# Side-chain swaps in a minibinder against ClpS

The target is the ATP-dependent Clp protease adapter protein ClpS from Rhizobiaceae.

Target sequence: MGNDDVTLTPKTITKPKLERPKLYKVILVNDDYTPREFVVLVLKAVFSMNEDASQRVMITAHKMGTCVVVVCARDIAETKAKEATDLAKEAGFPLLFQTEPEE

Starting minibinder: MSEEEKEKEYKKLLRILDKIRKKYFKILVKYWKEMMVASKNAKGDKDGEKVDRKYFGILDNEIDKFKAAVNKEEEKFRKAVA

Here is the predicted structure of the unmutated complex.
């Protein structure tokens, strides 16, 4: 096969690329040291959740060990997870938000 | 507007939002810590409830200000890339 990769660089695409952007989950991880009301504060401040939704997410993480908070683009998910974790660290709590691809 | 120009505007937005978040998160942590001290010093359940109501009122107000600042910058971005 003597084909050159330059010949494989498309100048025309015969059909549009309809792929959705790869999305990432932001996951709240339960811990035994962060006050529940502080978890609610973080969800309201960083993720713009209302009181009722924040309470449900906090309770789910407490009961199940984790809870998905939001699904969004990778850079947004990583930024929000870091911001939420940093807010908790600023207050002295080990609260953790992780990201993982949505499968 | 090209996709490259839109991405440049998006990165500018992210830098602005980072500054706003740093400002407001320090404010939120300050009031949270003040509330924890006041709650520890409260005399009885009714006094503790008054402390909590006061400080959660302050915290919610600061969250509203933070959201308004973020929404303003996001609206500027949407107009810039429209």
């Amino acid at each position: 096969m003597g084909n050159d990769d330059v010949t494989l660089t498309p100048k025309t695409i015969t059909k549009p690329k309809l792929e959705r952007p790869k999305l990432y989950k932001v996951i709240l991880v339960n811990d035994d040291y962060t006050p529940r009301e502080f978890v609610v504060l973080v969800l309201k401040a960083v993720f713009s959740m209302n009181e009722d939704a924040s309470q449900r997410v906090m309770i789910t993480a407490h009961k199940m060990g984790t809870c998905v908070v939001v699904v969004c683009a990778r850079d947004i998910a990583e930024t929000k997870a870091k911001e939420a974790t940093d807010l908790a660290k600023e207050a002295g709590f080990p609260l953790l938000f992780q990201t993982e691809p949505e499968e | 507007m090209s996709e490259e120009e839109k991405e440049k505007e998006y990165k500018k937005l992210l830098r602005i939002l980072d500054k706003i978040r740093k400002k407001y998160f320090k404010i939120l942590v300050k009031y949270w810590k003040e509330m924890m001290v006041a709650s520890k010093n409260a005399k009885g359940d009714k006094d503790g409830e008054k402390v909590d109501r006061k400080y959660f009122g302050i915290l919610d107000n600061e969250i509203d200000k933070f959201k308004a600042a973020v929404n303003k910058e996001e609206e500027k971005f949407r107009k810039a890339v429209a």

All structures and binding outcomes described here are computational predictions, not measurements.

## F25N, V29F and F56N

The first mutant combines F25N, V29F and F56N, and is strongly disfavored by the calculation. In the starting design, F25 on the binder's first helix rests against target V46 and L87, and V29, one turn along, meets target E90 and A91. F56, on the second helix, lies against target E37. The mutant cannot be placed reliably on ClpS. Losing two aromatic rings may remove useful packing, and the new ring may cause crowding, but these effects cannot be separated. The starting design is retained.

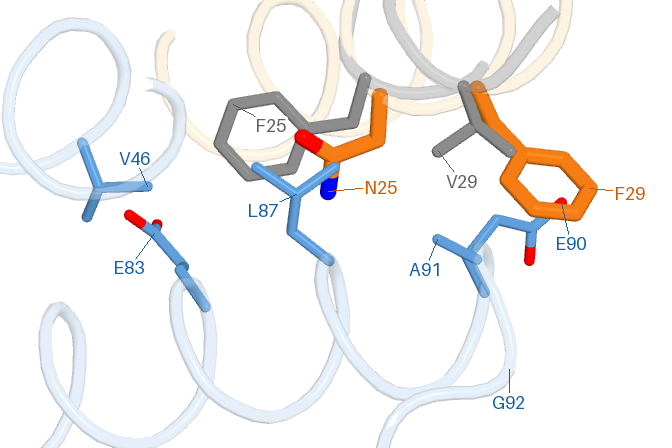
V29F and F25N laid onto the starting pose, with old side chains gray, new ones orange and target residues, including V46, L87, E90 and A91, blue. Dashes in these pictures mark polar contacts in a single prediction; only those that persist from model to model count as bonds in the text.

## R21N

With R21N in the first helix, predicted affinity is higher. The arginine packs against target E83 and forms a salt bridge with it, whereas the asparagine keeps the packing and offers a hydrogen bond. A short, neutral amide may satisfy this glutamate at less cost than ordering a long, flexible side chain. This mutant becomes the best design so far.

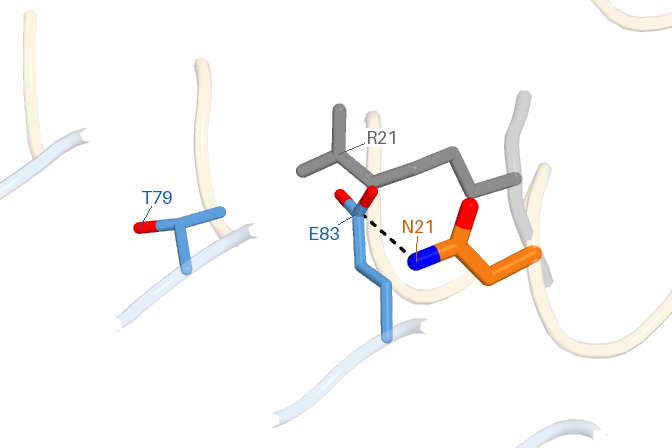
R21N beside target T79 and E83.

## D60L

Computed binding goes down sharply when D60L is made in the second helix. The aspartate forms a salt bridge with target K44; the leucine only grazes that lysine, and the binder shifts on the target. The charge pair probably helps to hold the helix in position, a role that a hydrocarbon side chain cannot fill. D60 is kept.

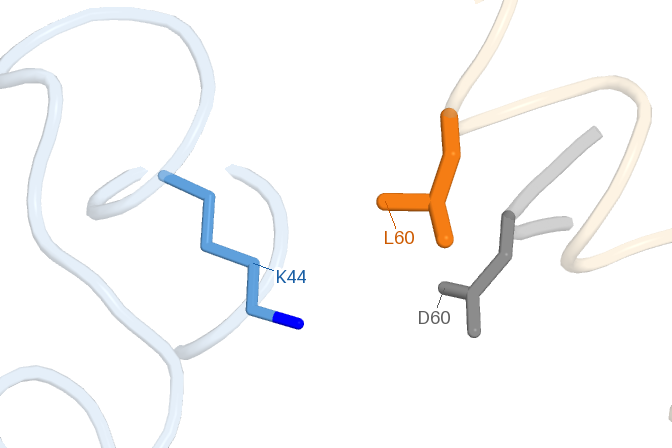
D60L beside target K44.

## F56R, D60G and I63V

Together, F56R, D60G and I63V are predicted to be severely damaging. The original residues line the second helix, where F56 meets target E37, D60 pairs with target K44, and I63 sits against target L41, K44 and A45. No dependable bound arrangement emerges for the mutant. Losing the salt bridge is a plausible cause, given D60L, but glycine also tends to destabilize helices, and the other swaps reduce the hydrophobic surface. None is carried forward.

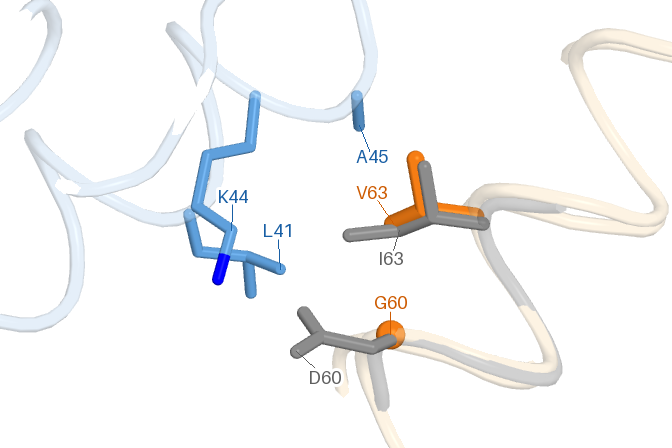
I63V and D60G superimposed on the earlier design's pose, with target L41, K44 and A45.

## W32D

The predicted effect of W32D is strongly negative. In the best design so far, this first-helix tryptophan covers a nonpolar patch formed by target P35, F38, L41 and F93. With aspartate, the binder's position becomes uncertain. A small, charged group would presumably leave much of the patch uncovered and be costly to remove from water, so the tryptophan stays.

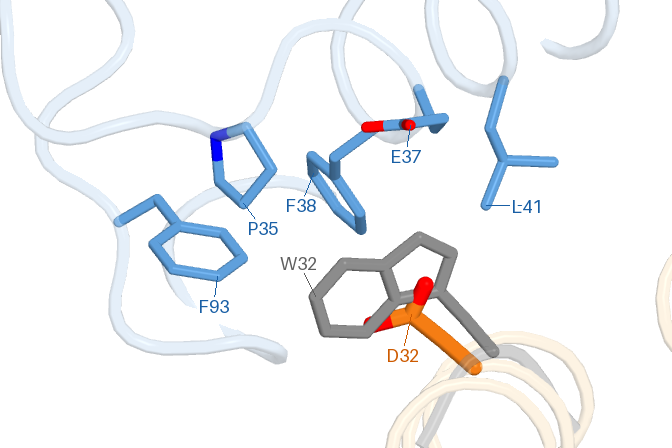
W32D laid onto the earlier design's pose, among target P35, E37, F38, L41 and F93.

## V29L

Predicted affinity is much lower with V29L. The valine contacts target E90 and A91, and the leucine reaches target F38 and L87 as well. Nearby, binder F25 gains contact with target V46 and loses it with target D86. The longer side chain may therefore disturb the fit of its neighbors, and touching more of the target evidently need not help. The swap is dropped.

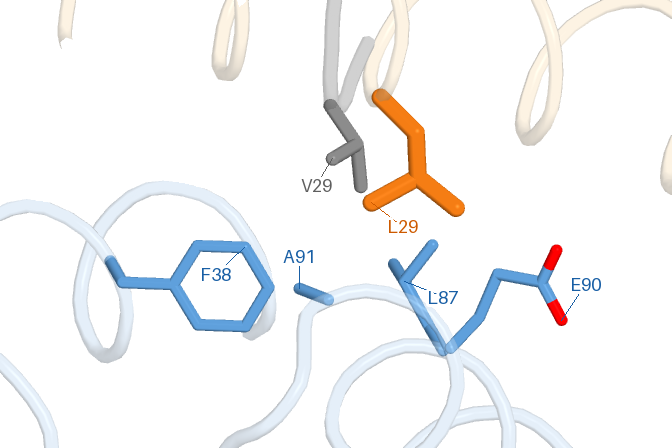
V29L among target F38, L87, E90 and A91.

## W32I

The calculation heavily disfavors W32I. Where tryptophan lies across target P35, F38, L41 and F93, the isoleucine mutant yields no trustworthy complex. Hydrophobicity alone thus seems insufficient here, perhaps because a compact, branched side chain cannot span the patch as a flat ring does. W32 is again retained.

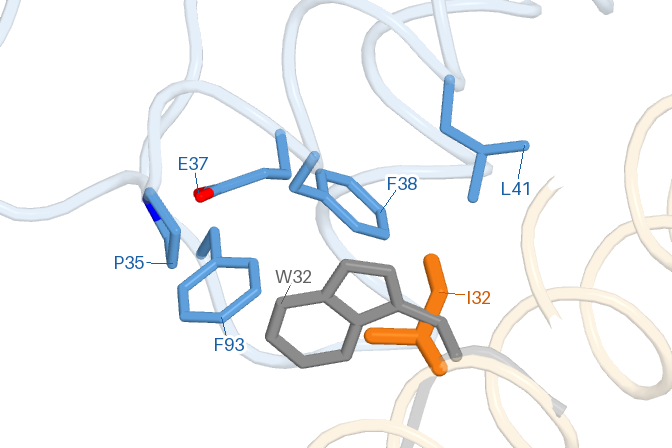
W32I overlaid on the earlier design's pose, with target P35, E37, F38, L41 and F93.

## K67N

K67N, in the second helix, has a negative predicted effect. The lysine leans on S48 in a target loop, while the asparagine makes only glancing contact with target A45 and S48. The amide is probably too small to pack well across this gap, and it is not adopted.

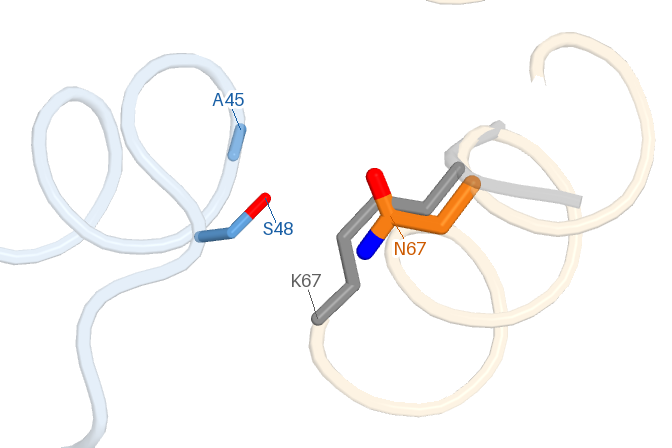
K67N near target A45 and S48.

## K67H

Computed binding goes up with K67H. The histidine preserves the lysine's contact with target S48, adds packing against target A45 and forms a hydrogen bond to that alanine's backbone. Its ring appears to supply both a packing surface and a well-placed polar group. H67 joins N21 in the best design so far.

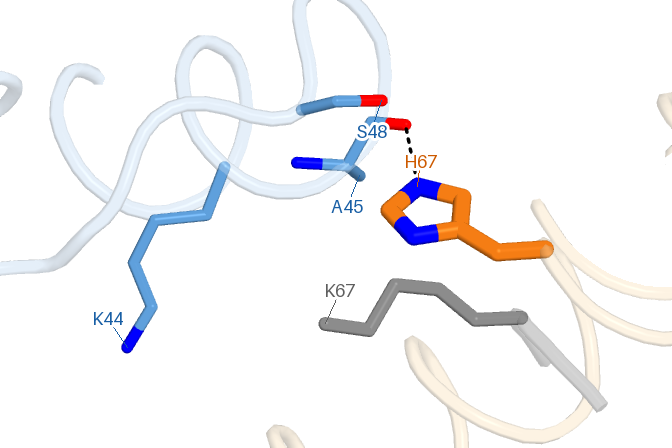
K67H with target K44, A45 and S48.

## Y10S, V29L and K33T

The mutant carrying Y10S, V29L and K33T is predicted to be damaging to binding. Binder position 10 has no lasting contact with ClpS in either form. L29 reaches target F38 and L87 and keeps the valine's contact with E90, but loses A91. The threonine gives up the lysine's faint contact with target E90 and A91, and binder F25 again parts from target D86. The leucine is a likely contributor, given its effect alone, although the other swaps may matter too. All three are set aside.

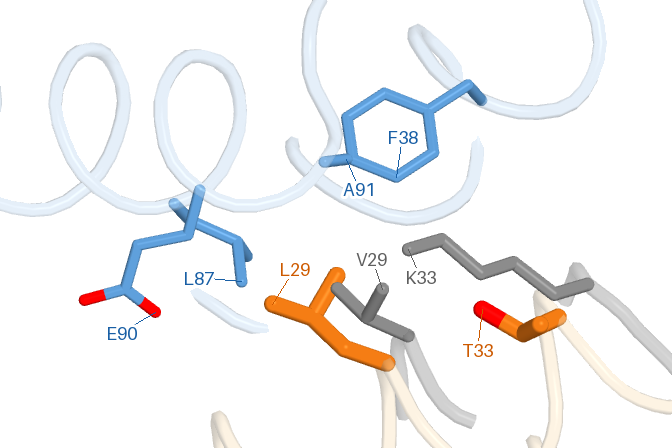
V29L and K33T near target F38, L87, E90 and A91.

## W32F

W32F is predicted to be tolerated, with essentially no change in binding. In the current design the tryptophan contacts target P35, E37 and F38, and the phenylalanine extends this to L41 and F93. Binder L28 takes over from binder L59 against target L41, and binder K33 settles against target A91. Set beside the aspartate and isoleucine mutants, this suggests that the patch needs an aromatic ring and accepts either size. The best design so far keeps W32.

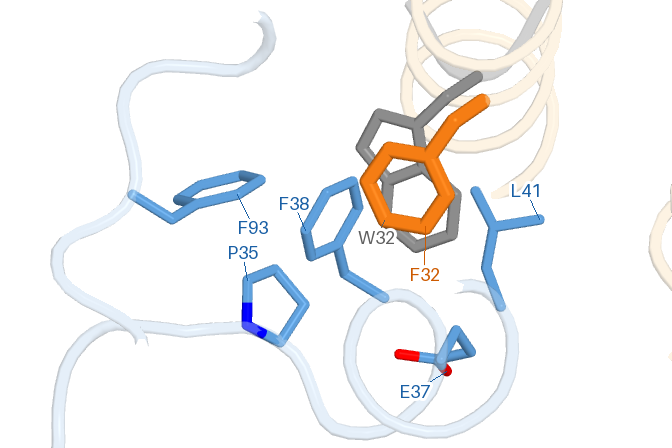
W32F among target P35, E37, F38, L41 and F93.

## L14E, W32F and M35W

Combining L14E, W32F and M35W is predicted to be advantageous. F32 makes the same contacts as in the single mutant. W35 lies against target E37, where the methionine had no stable partner, and binder position 14 stays out of steady contact. The binder shifts, its L28 again replaces L59 against target L41, and its K33 both packs against target A91 and forms a hydrogen bond to that residue's backbone.

Because W32F alone is neutral, the predicted gain presumably involves one or both of the other swaps. The added tryptophan surface is a reasonable candidate, but it is not tested separately. All three swaps enter the best design so far.

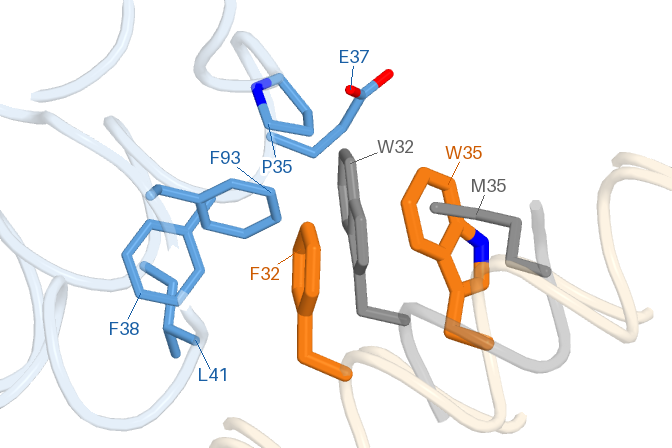
W32F and M35W with target P35, E37, F38, L41 and F93.

## K26N

Predicted affinity stays about level with K26N in the first helix. The lysine only brushes target E90, whereas the asparagine forms a hydrogen bond to it, and binder L59 regains contact with target L41. These added contacts do not explain the unchanged outcome, though an exposed hydrogen bond may simply replace one to water. K26 remains.

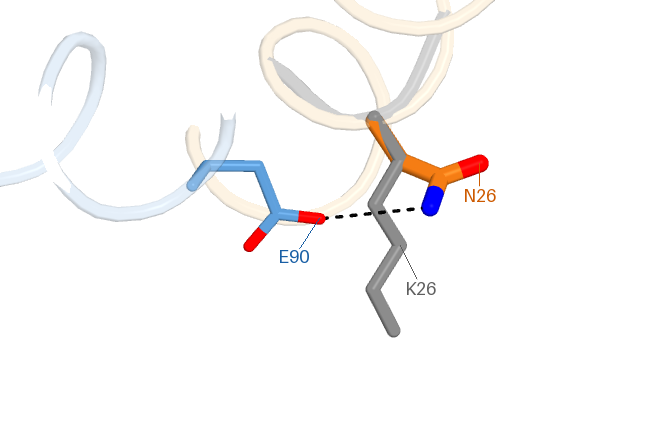
K26N beside target E90.

## E3D, F56K and F77M

The joint predicted effect of E3D, F56K and F77M is roughly neutral. Binder positions 3 and 77 make no persistent contact with ClpS before or after. K56 gives up the phenylalanine's packing against target E37 and just reaches target E51. Binder M36 picks up contact with target E37, which may compensate, while binder K33 loses its hydrogen bond to the backbone of target A91. The ring at position 56 seems dispensable in this setting, but the swaps are not carried forward.

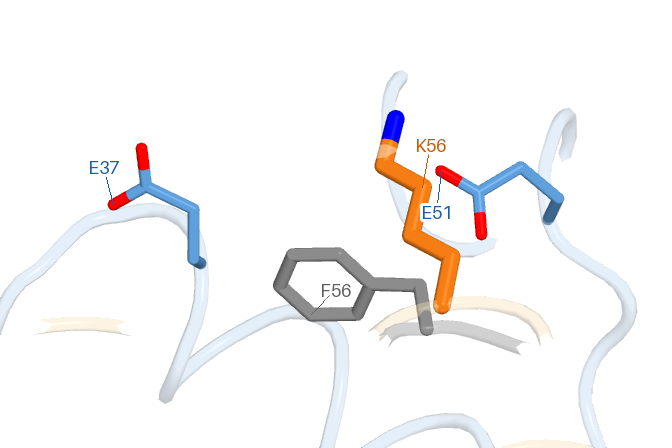
F56K with target E37 and E51.

## V29G

With V29G, computed binding goes down steeply. The valine's packing against target E90 and A91 dwindles to a marginal contact with A91. Binder K33 also loses its hydrogen bond to that alanine's backbone, although binder L59 returns to target L41. Glycine probably leaves a gap and loosens the helix. Since leucine is also disfavored, the site appears to accept only a narrow range of sizes, and valine is kept.

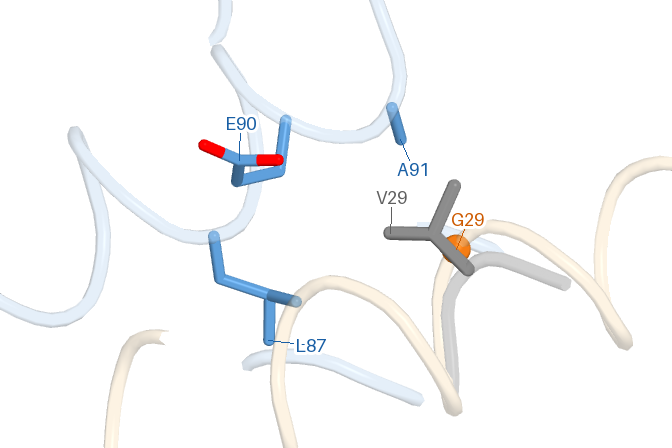
V29G near target L87, E90 and A91.

## N21H, V29N and H67R

A mutant with N21H, V29N and H67R has far lower predicted affinity. In the best design so far, N21 forms a hydrogen bond to target E83, V29 fits against target E90 and A91, and H67 engages target A45 and S48. The modelled complex is too uncertain for new contacts to be read. The sensitivity of position 29 makes V29N a suspect, but no single swap can be blamed, and none is kept.

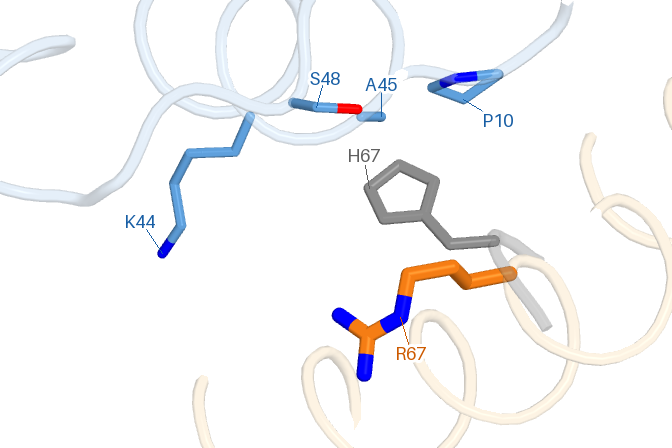
H67R placed on the earlier design's pose, with target P10, K44, A45 and S48.

## The design with L14E, R21N, W32F, M35W and K67H

The best design overall carries L14E, R21N, W32F, M35W and K67H. The calculation favors it over the start by a wide margin and models its interface with confidence.

Final minibinder: MSEEEKEKEYKKLERILDKINKKYFKILVKYFKEWMVASKNAKGDKDGEKVDRKYFGILDNEIDKFHAAVNKEEEKFRKAVA

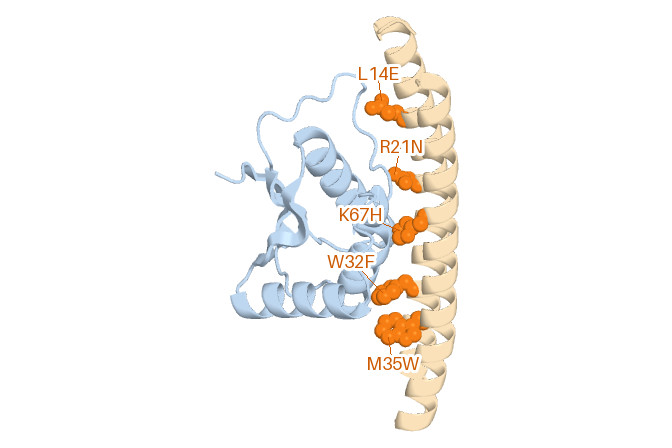
The whole final complex, with ClpS pale blue, the binder pale orange and the side chains that differ from the start as orange spheres.

## What the predictions favor against ClpS

On the binder's first helix, the predictions favor an aromatic residue at position 32, either phenylalanine or tryptophan, over the target patch around P35, F38, L41 and F93. Position 29 is best served by valine against target E90 and A91, and position 21 by asparagine in preference to arginine opposite target E83. The best design also sets F25 against target E83, D86 and L87, K33 against target A91, and W35 against target E37, although their individual contributions are not isolated.

On the second helix, the predictions favor aspartate at position 60 to pair with target K44, and histidine at position 67 to pack against target A45 and S48 while bonding to the backbone of A45. Between them, I63 provides nonpolar contact with target L41, K44 and A45, though it is varied only in combination.

The swaps predicted to be worth avoiding are aspartate or isoleucine at binder position 32, leucine or glycine at 29, leucine in place of the charge at 60, and asparagine at 67. Across these positions, computed binding appears to depend more on matching the shape and chemistry of each site than on adding contacts.